# Fitting a minibinder to a BolA family protein

A phenylalanine sits on a helix of the target, a BolA family transcriptional regulator from Pseudomonadota. Its aromatic ring shares the binding site with the edge of a β-strand and a helical face that mixes leucine with arginines and glutamines.

The target sequence: MRDLMAQRLQPLDLQVYDFRDDSHLHAGHAGNKGGGHYAILLVSEQFVGVSRLQRQRVVQDLLADLFADKKIHALSIVAKTPDEYFA

The starting minibinder, 66 residues long: MKIKYIKKTFNEKENSELLEKVMSLDLTVGPPPEKGKLLFFFEKEGLLWKMIVDKNNFTLYIPIKQ

Folding the sequences together gives this model.
């Protein structure tokens, strides 16, 4: 999943890509039954001047096939500019 | 305890401050309910809230303890 998301997110020219798989917190209930729970931190200059909502829309559009194929059940997205992240 | 949900729809342009406040929360993204929409969840006061964002509007599903 880490590398698959990285491939889909290539158009963002990420300065930072951090990935966590939180699916194990739900292993007793979610097993093989409907995708994982993930958290990503994304840092890109392309987020400069882009609203929090529009950042979410851009990222989710790039990952659309992963949601459609039920590979993602829940996703936490933190999308920041380099200035926001390194300040 | 029973939880009832109230559904309220807001125009994004007219309610940009409320939308900004919600977008600043710790949001979890769920599968889009349909093309062009976004689905978010967040916790507030120990209850799970839902928000659906469309092109011009957002809808809050507000939990109420009864």
């Amino acid at each position: 999943m880490r590398d698959l998301m990285a491939q889909r997110l290539q158009p963002l020219d990420l300065q930072v890509y951090d990935f966590r798989d939180d699916s194990h917190l739900h292993a007793g209930h979610a097993g093989n039954k409907g995708g994982g729970h993930y958290a990503i931190l994304l840092v890109s200059e392309q987020f400069v001047g882009v609203s929090r909502l529009q950042r979410q829309r851009v990222v989710q559009d790039l990952l659309a096939d992963l949601f459609a194929d039920k590979k993602i059940h829940a996703l936490s997205i933190v999308a920041k500019t380099p200035d926001e992240y390194f300040a | 305890m029973k939880i009832k949900y109230i559904k309220k729809t807001f125009n994004e342009k007219e309610n940009s401050e409320l939308l900004e406040k919600v977008m600043s929360l710790d949001l979890t993204v769920g599968p889009p309910p349909e093309k062009g929409k976004l689905l978010f969840f967040f916790e507030k006061e120990g209850l799970l809230w839902k928000m659906i964002v469309d092109k011009n509007n957002f809808t809050l599903y507000i939990p109420i303890k009864q």

All structures and binding effects here are computed, and it would take experiments to confirm them.

At the outset, a binder loop lays V29 against target Q60, F67, L75 and I77, with a hydrogen bond between the V29 and L75 backbones. The binder's helix sets M23 against target R52, L53 and Q56, while its second strand brings L38 to target R57 and Q60. Each variant is compared with the parent sequence, the best design up to that point.

## The loop along the target's strand

Might the L27M/D54R variant be expected to bind the target more poorly? Yes, poorer binding is expected. Binder residue 27 only grazes target L75 and S76, whether it is leucine or methionine. On the binder's third strand, R54 gains a backbone hydrogen bond to target R57, but binder V29 loses target I77. Replacing an acid with a positive charge near R57 may be unfavorable, though the swaps cannot be separated.

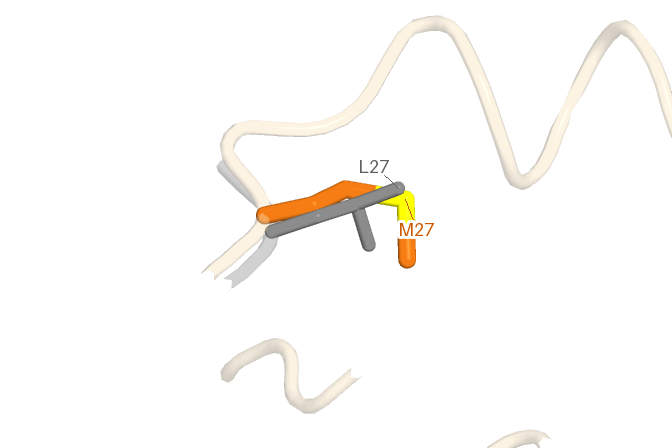
The binder's L27M swap, with the old side chain gray and the new one orange; target residues, blue in other close-ups, are too distant to appear. Here and below, any dashes link polar atoms that lie close in one sampled model; some don't hold up in repeat predictions, and the text doesn't count them.

For binding to the target, is the S24W/V29F variant an upgrade or a downgrade? A large predicted downgrade. Binder W24 rests on target R52, as the serine does. Binder F29 keeps the backbone bond and its contacts with target Q60, F67 and L75, but loses I77. A rigid ring may fit this spot badly, or the bulky tryptophan may be to blame.

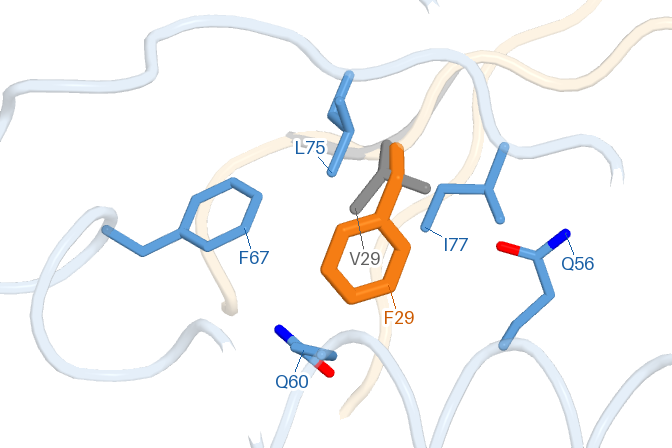
Binder V29F among target Q56, Q60, F67, L75 and I77.

What happens to binding when the binder carries L27K/V29I? It is predicted to deteriorate sharply. Binder K27 remains at the fringe of target L75 and S76. Binder I29 keeps the backbone bond but trades side-chain contact with target Q60 and L75 for Q56. Binder S24 and P31 also slip off target R52 and F67, respectively, suggesting that together these swaps disturb how the loop sits.

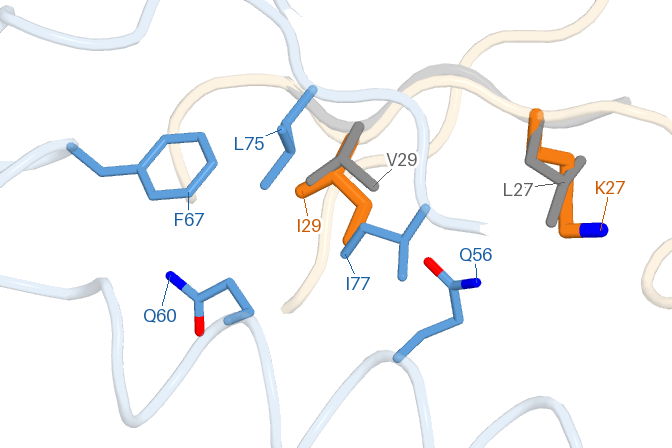
Binder V29I and L27K with target Q56, Q60, F67, L75 and I77.

Might T28I/G30K be expected to weaken binding? No; this variant is predicted to bind better, and it becomes the parent sequence. Binder I28 meets target A74 with a more hydrophobic side chain than threonine. K30 now reaches that alanine too, where the glycine only brushes target F67 and H73. Better coverage of A74 plausibly outweighs the lost contacts of binder P32 with target F67 and binder F40 with target L53, though neither swap can claim the gain alone.

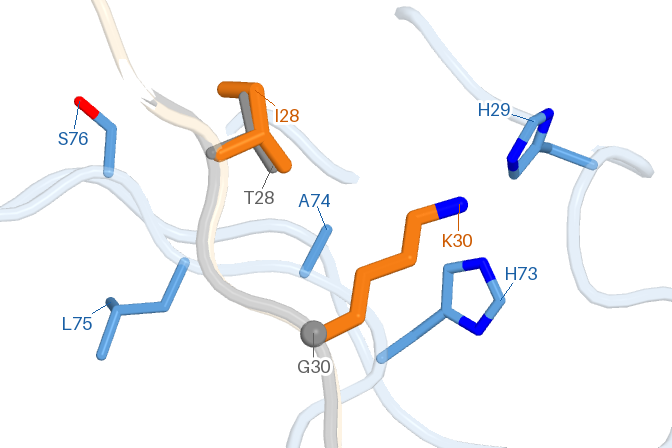
Binder T28I and G30K beside target H29, H73, A74, L75 and S76.

## Around the target's helical face

Is L19Q/L38K an upgrade or a downgrade for binding? A steep downgrade, by prediction. In the parent sequence, binder L19 lightly touches target L53, and binder L38 lies against target R57 and Q60. The variant cannot be placed reliably on the target, so its contacts are unknown. Making both leucines polar might undermine the interface or the binder's own fold.

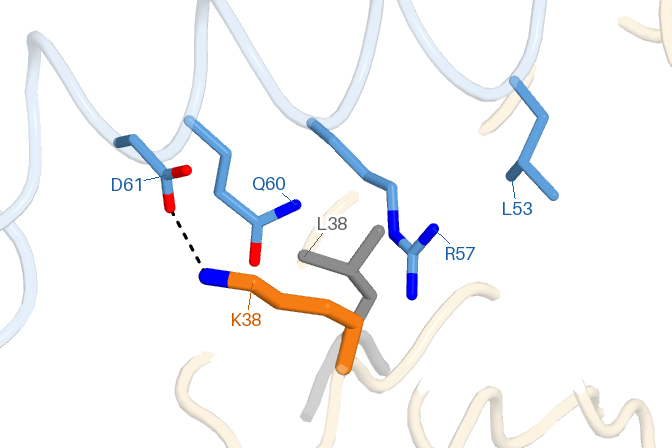
Binder L38K with target L53, R57, Q60 and D61.

What happens to binding with V53W? It is expected to deteriorate. Valine on the binder's third strand touches target L53. Tryptophan keeps that contact and adds target R57, while binder F40 returns to L53. These added contacts do not explain the decline, although the large ring may be awkward to accommodate.

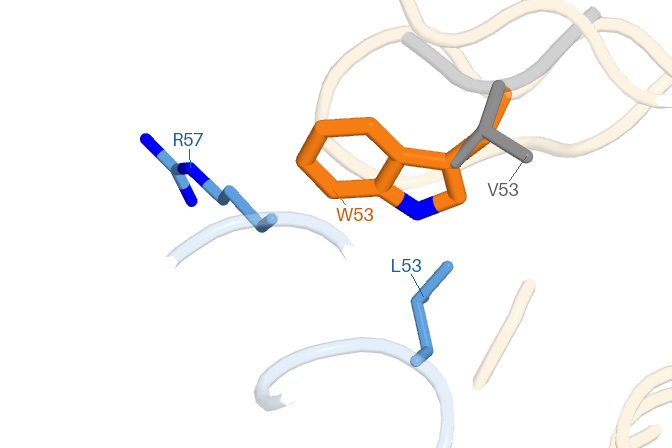
Binder V53W next to target L53 and R57.

Might the E12I/E20D variant bind more poorly? No; predicted binding is similar, and the parent sequence stays. Binder D20 preserves the glutamate's salt bridge to target R52, so a shorter acid appears to serve. Binder residue 12 remains peripheral, skimming target L53 and losing a faint contact with R57.

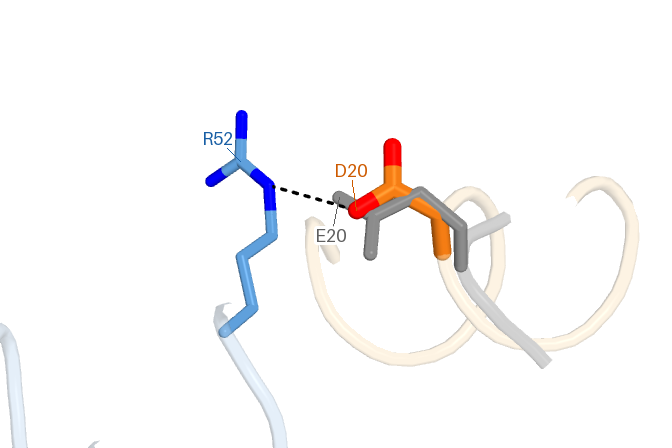
Binder E20D beside target R52.

For binding, is E20W/V29M an upgrade or a downgrade? Neither; it is modelled as a sideways move and is not kept. Binder W20 gives up the salt bridge. Binder M29 retains the backbone bond and target Q60, F67 and I77, exchanging side-chain contact with L75 for Q56. Binder S24 gains a hydrogen bond to target R52, and binder I28 and P31 reach target S76 and H73, while binder M23 loses Q56. Gains and losses may simply cancel.

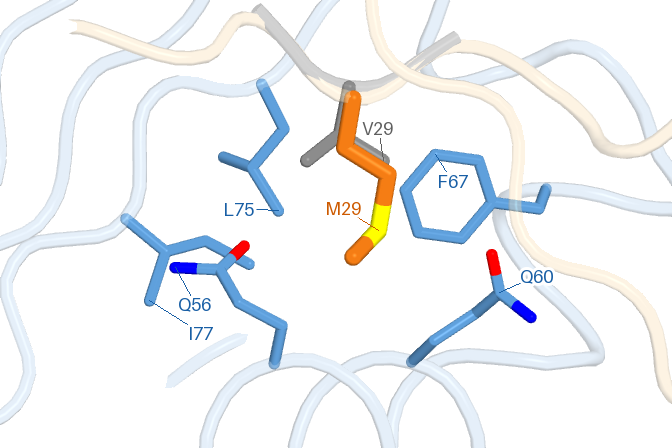
Binder V29M among target Q56, Q60, F67, L75 and I77.

How does binding respond when the binder carries L38M? It is predicted to improve, and M38 joins the parent sequence. Methionine keeps the leucine's contacts with target R57 and Q60 and extends to L53 and Q56. Arginine and glutamine have polar tips but hydrocarbon stems, and a flexible, unbranched hydrophobic chain probably settles well along them.

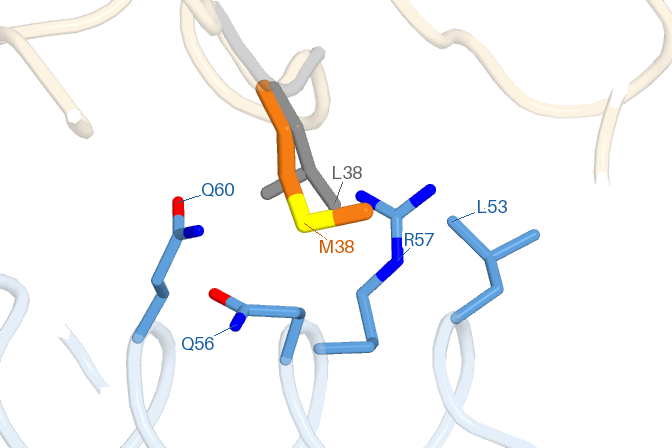
Binder L38M against target L53, Q56, R57 and Q60.

Should we expect poorer binding from P31K/M38K? Yes, much poorer binding is predicted. Binder K38 forms a salt bridge with target D61 and keeps R57 and Q60, but abandons L53 and Q56. Binder K31 hardly touches target F67, where the proline sits against the ring, and binder G36 loses its backbone bond to R57. The new charge pair apparently cannot repay these losses.

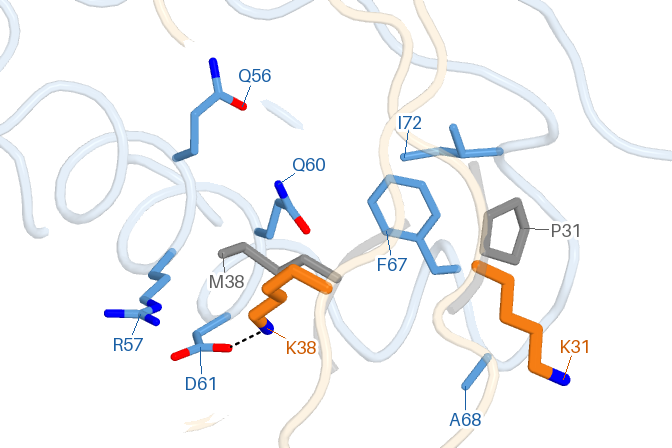
Binder M38K and P31K with target residues including Q56, R57, Q60, D61 and F67.

## The binder's helix and its neighbors

Is the M23D variant an upgrade or a downgrade? A large downgrade in computed binding. Binder M23 spans target R52, L53 and Q56, whereas aspartate lies against R52 alone and hydrogen-bonds to the L53 backbone. New contacts appear elsewhere, but binder E20 loses its salt bridge, S24 leaves target R52, and M38 leaves target L53. Even beside an arginine, this position seems to need hydrophobic reach more than negative charge.

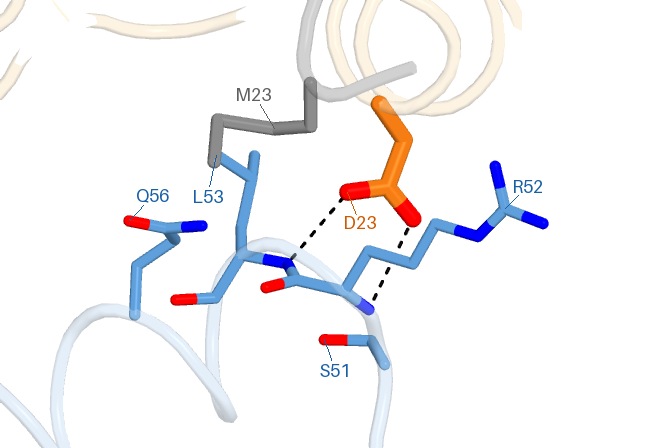
Binder M23D beside target S51, R52, L53 and Q56.

What becomes of binding with P32V/M38W? It is predicted to fall steeply. In the parent sequence, binder P32 only brushes target F67, while binder M38 lies across the helical face. No dependable bound arrangement emerges for the variant. Tryptophan may be too bulky here, and removing a proline may loosen the loop, but there are no contacts to test either idea.

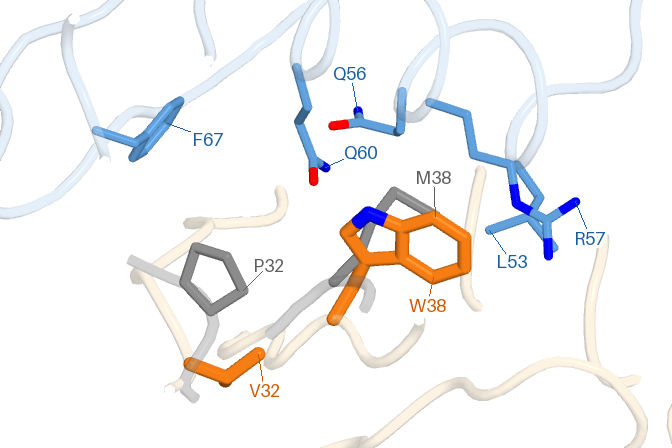
Binder M38W and P32V with target L53, Q56, R57, Q60 and F67.

Might M23I/G36D be expected to bind more poorly? Yes, far poorer binding is expected. Binder I23 holds target R52 and L53 but misses Q56, and binder D36 lacks the glycine's backbone bond to target R57. Binder S24 and V53 also lose their contacts, while K55 and F58 gain some. The shorter, branched isoleucine or the loss of glycine's backbone freedom could be responsible.

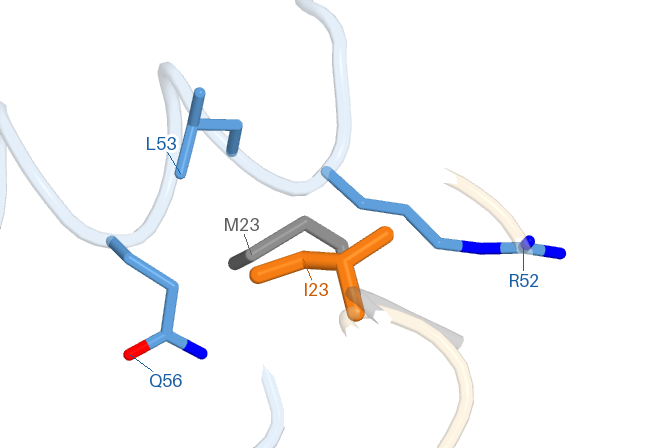
Binder M23I against target R52, L53 and Q56.

Does S24T/D54S upgrade or downgrade binding? Neither; the prediction is about level, and the swaps are left behind. Binder residue 24 still leans on target R52, and binder residue 54 still just grazes target R57. Small polar replacements appear tolerable at these margins.

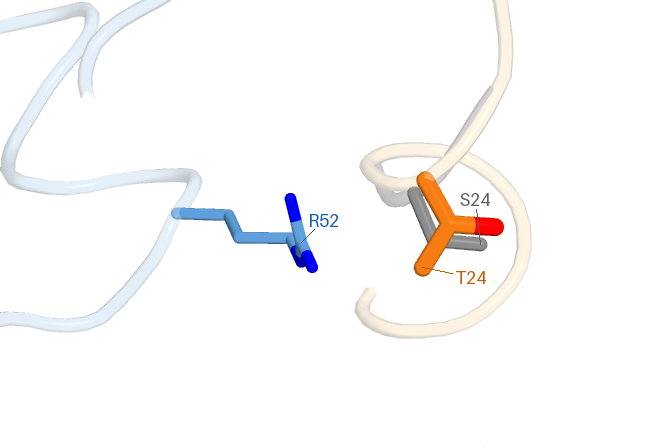
Binder S24T next to target R52.

## From the binder's loop back to its helix

What happens to binding when the binder carries V29L/E43I? It is predicted to improve, and both swaps enter the parent sequence. Binder L29 keeps target Q60, F67, L75 and the backbone bond. It loses I77, so that contact seems dispensable. Binder K30 now hydrogen-bonds to the side chain and backbone of target H73, and binder P32 meets Q60, although binder M23, S24 and M38 lose target Q56, R52 and L53, respectively. Leucine may reseat the loop favorably. Binder residue 43 has no stable target contact in either form, but an indirect contribution remains possible.

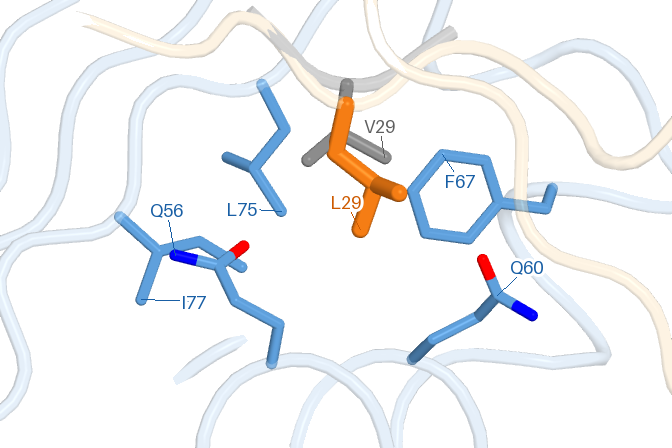
Binder V29L among target Q56, Q60, F67, L75 and I77.

Might the M23Q/L27S variant bind more poorly? Yes, much poorer binding is predicted. Binder M23 rests on target R52 and L53 and binder L27 skims the target's strand, but neither polar replacement holds a lasting contact. The binder shifts, separating its E20, I28 and P32 from target R52, S76 and Q60, respectively. This fits a need for methionine at 23, though L27S may share the blame.

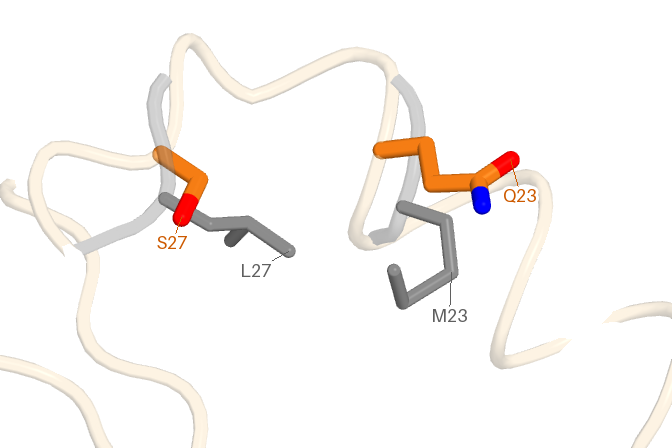
Binder M23Q and L27S, with the old binder laid onto the new pose and no target residue near enough to draw.

For binding to the target, is E20K/L27I an upgrade or a downgrade? A predicted downgrade. Binder I27 gains contact with target Q56, and other binder residues pick up target L53 and R57, but binder K20 cannot form the salt bridge to target R52. Since the E20W variant loses that bridge and stays level, repulsion between lysine and arginine is a plausible extra cost, although both variants carry a second swap.

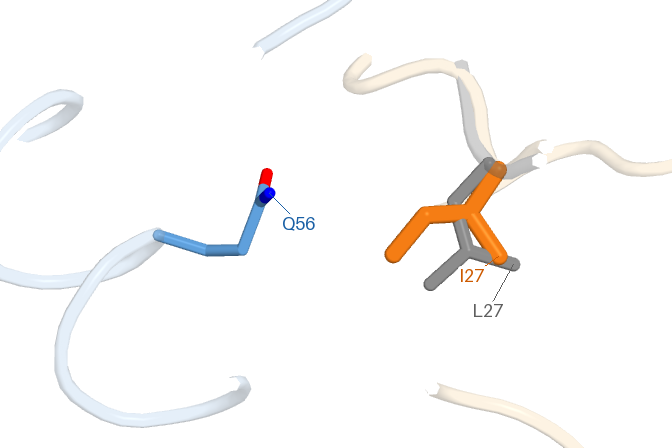
Binder L27I beside target Q56.

## What this target wants from a binder

The best design carries T28I/V29L/G30K/L38M/E43I. It is predicted to bind far better than the starting design, and its interface is modelled with confidence.

Its sequence: MKIKYIKKTFNEKENSELLEKVMSLDLILKPPPEKGKMLFFFIKEGLLWKMIVDKNNFTLYIPIKQ

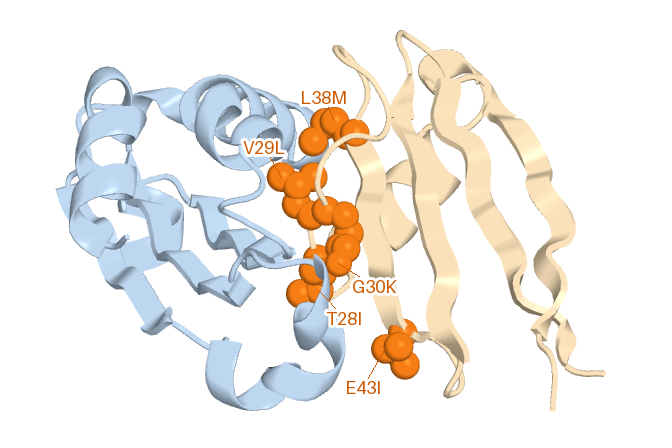
The whole final complex, with the target pale blue, the binder pale orange and side chains that differ from the start as orange spheres.

Along the target's strand, the predictions favor a binder loop that pairs its backbone with target L75 and covers the nearby side chains. Binder position 29 suits an aliphatic residue, with leucine in the best design and valine or methionine workable. Around it, hydrophobic I28 covers target A74 and S76, the long K30 reaches target A74 and H73, and prolines 31 and 32 rest on target F67.

On the helical face, the predictions favor flexible, hydrophobic methionines at binder positions 23 and 38, each supported by a single-swap comparison. Binder F40 and a compact V53 cover target L53, and an acid at binder position 20 pairs with target R52.

They disfavor aspartate at binder position 23 and tryptophan at 53. With less certainty, because the swaps come in pairs, they also disfavor glutamine or isoleucine at 23, phenylalanine or isoleucine at 29, lysine or tryptophan at 38, and lysine at 20 or 31. Despite its arginines and glutamines, this site appears to reward well-fitted hydrophobic side chains more than added charge pairs or sheer bulk.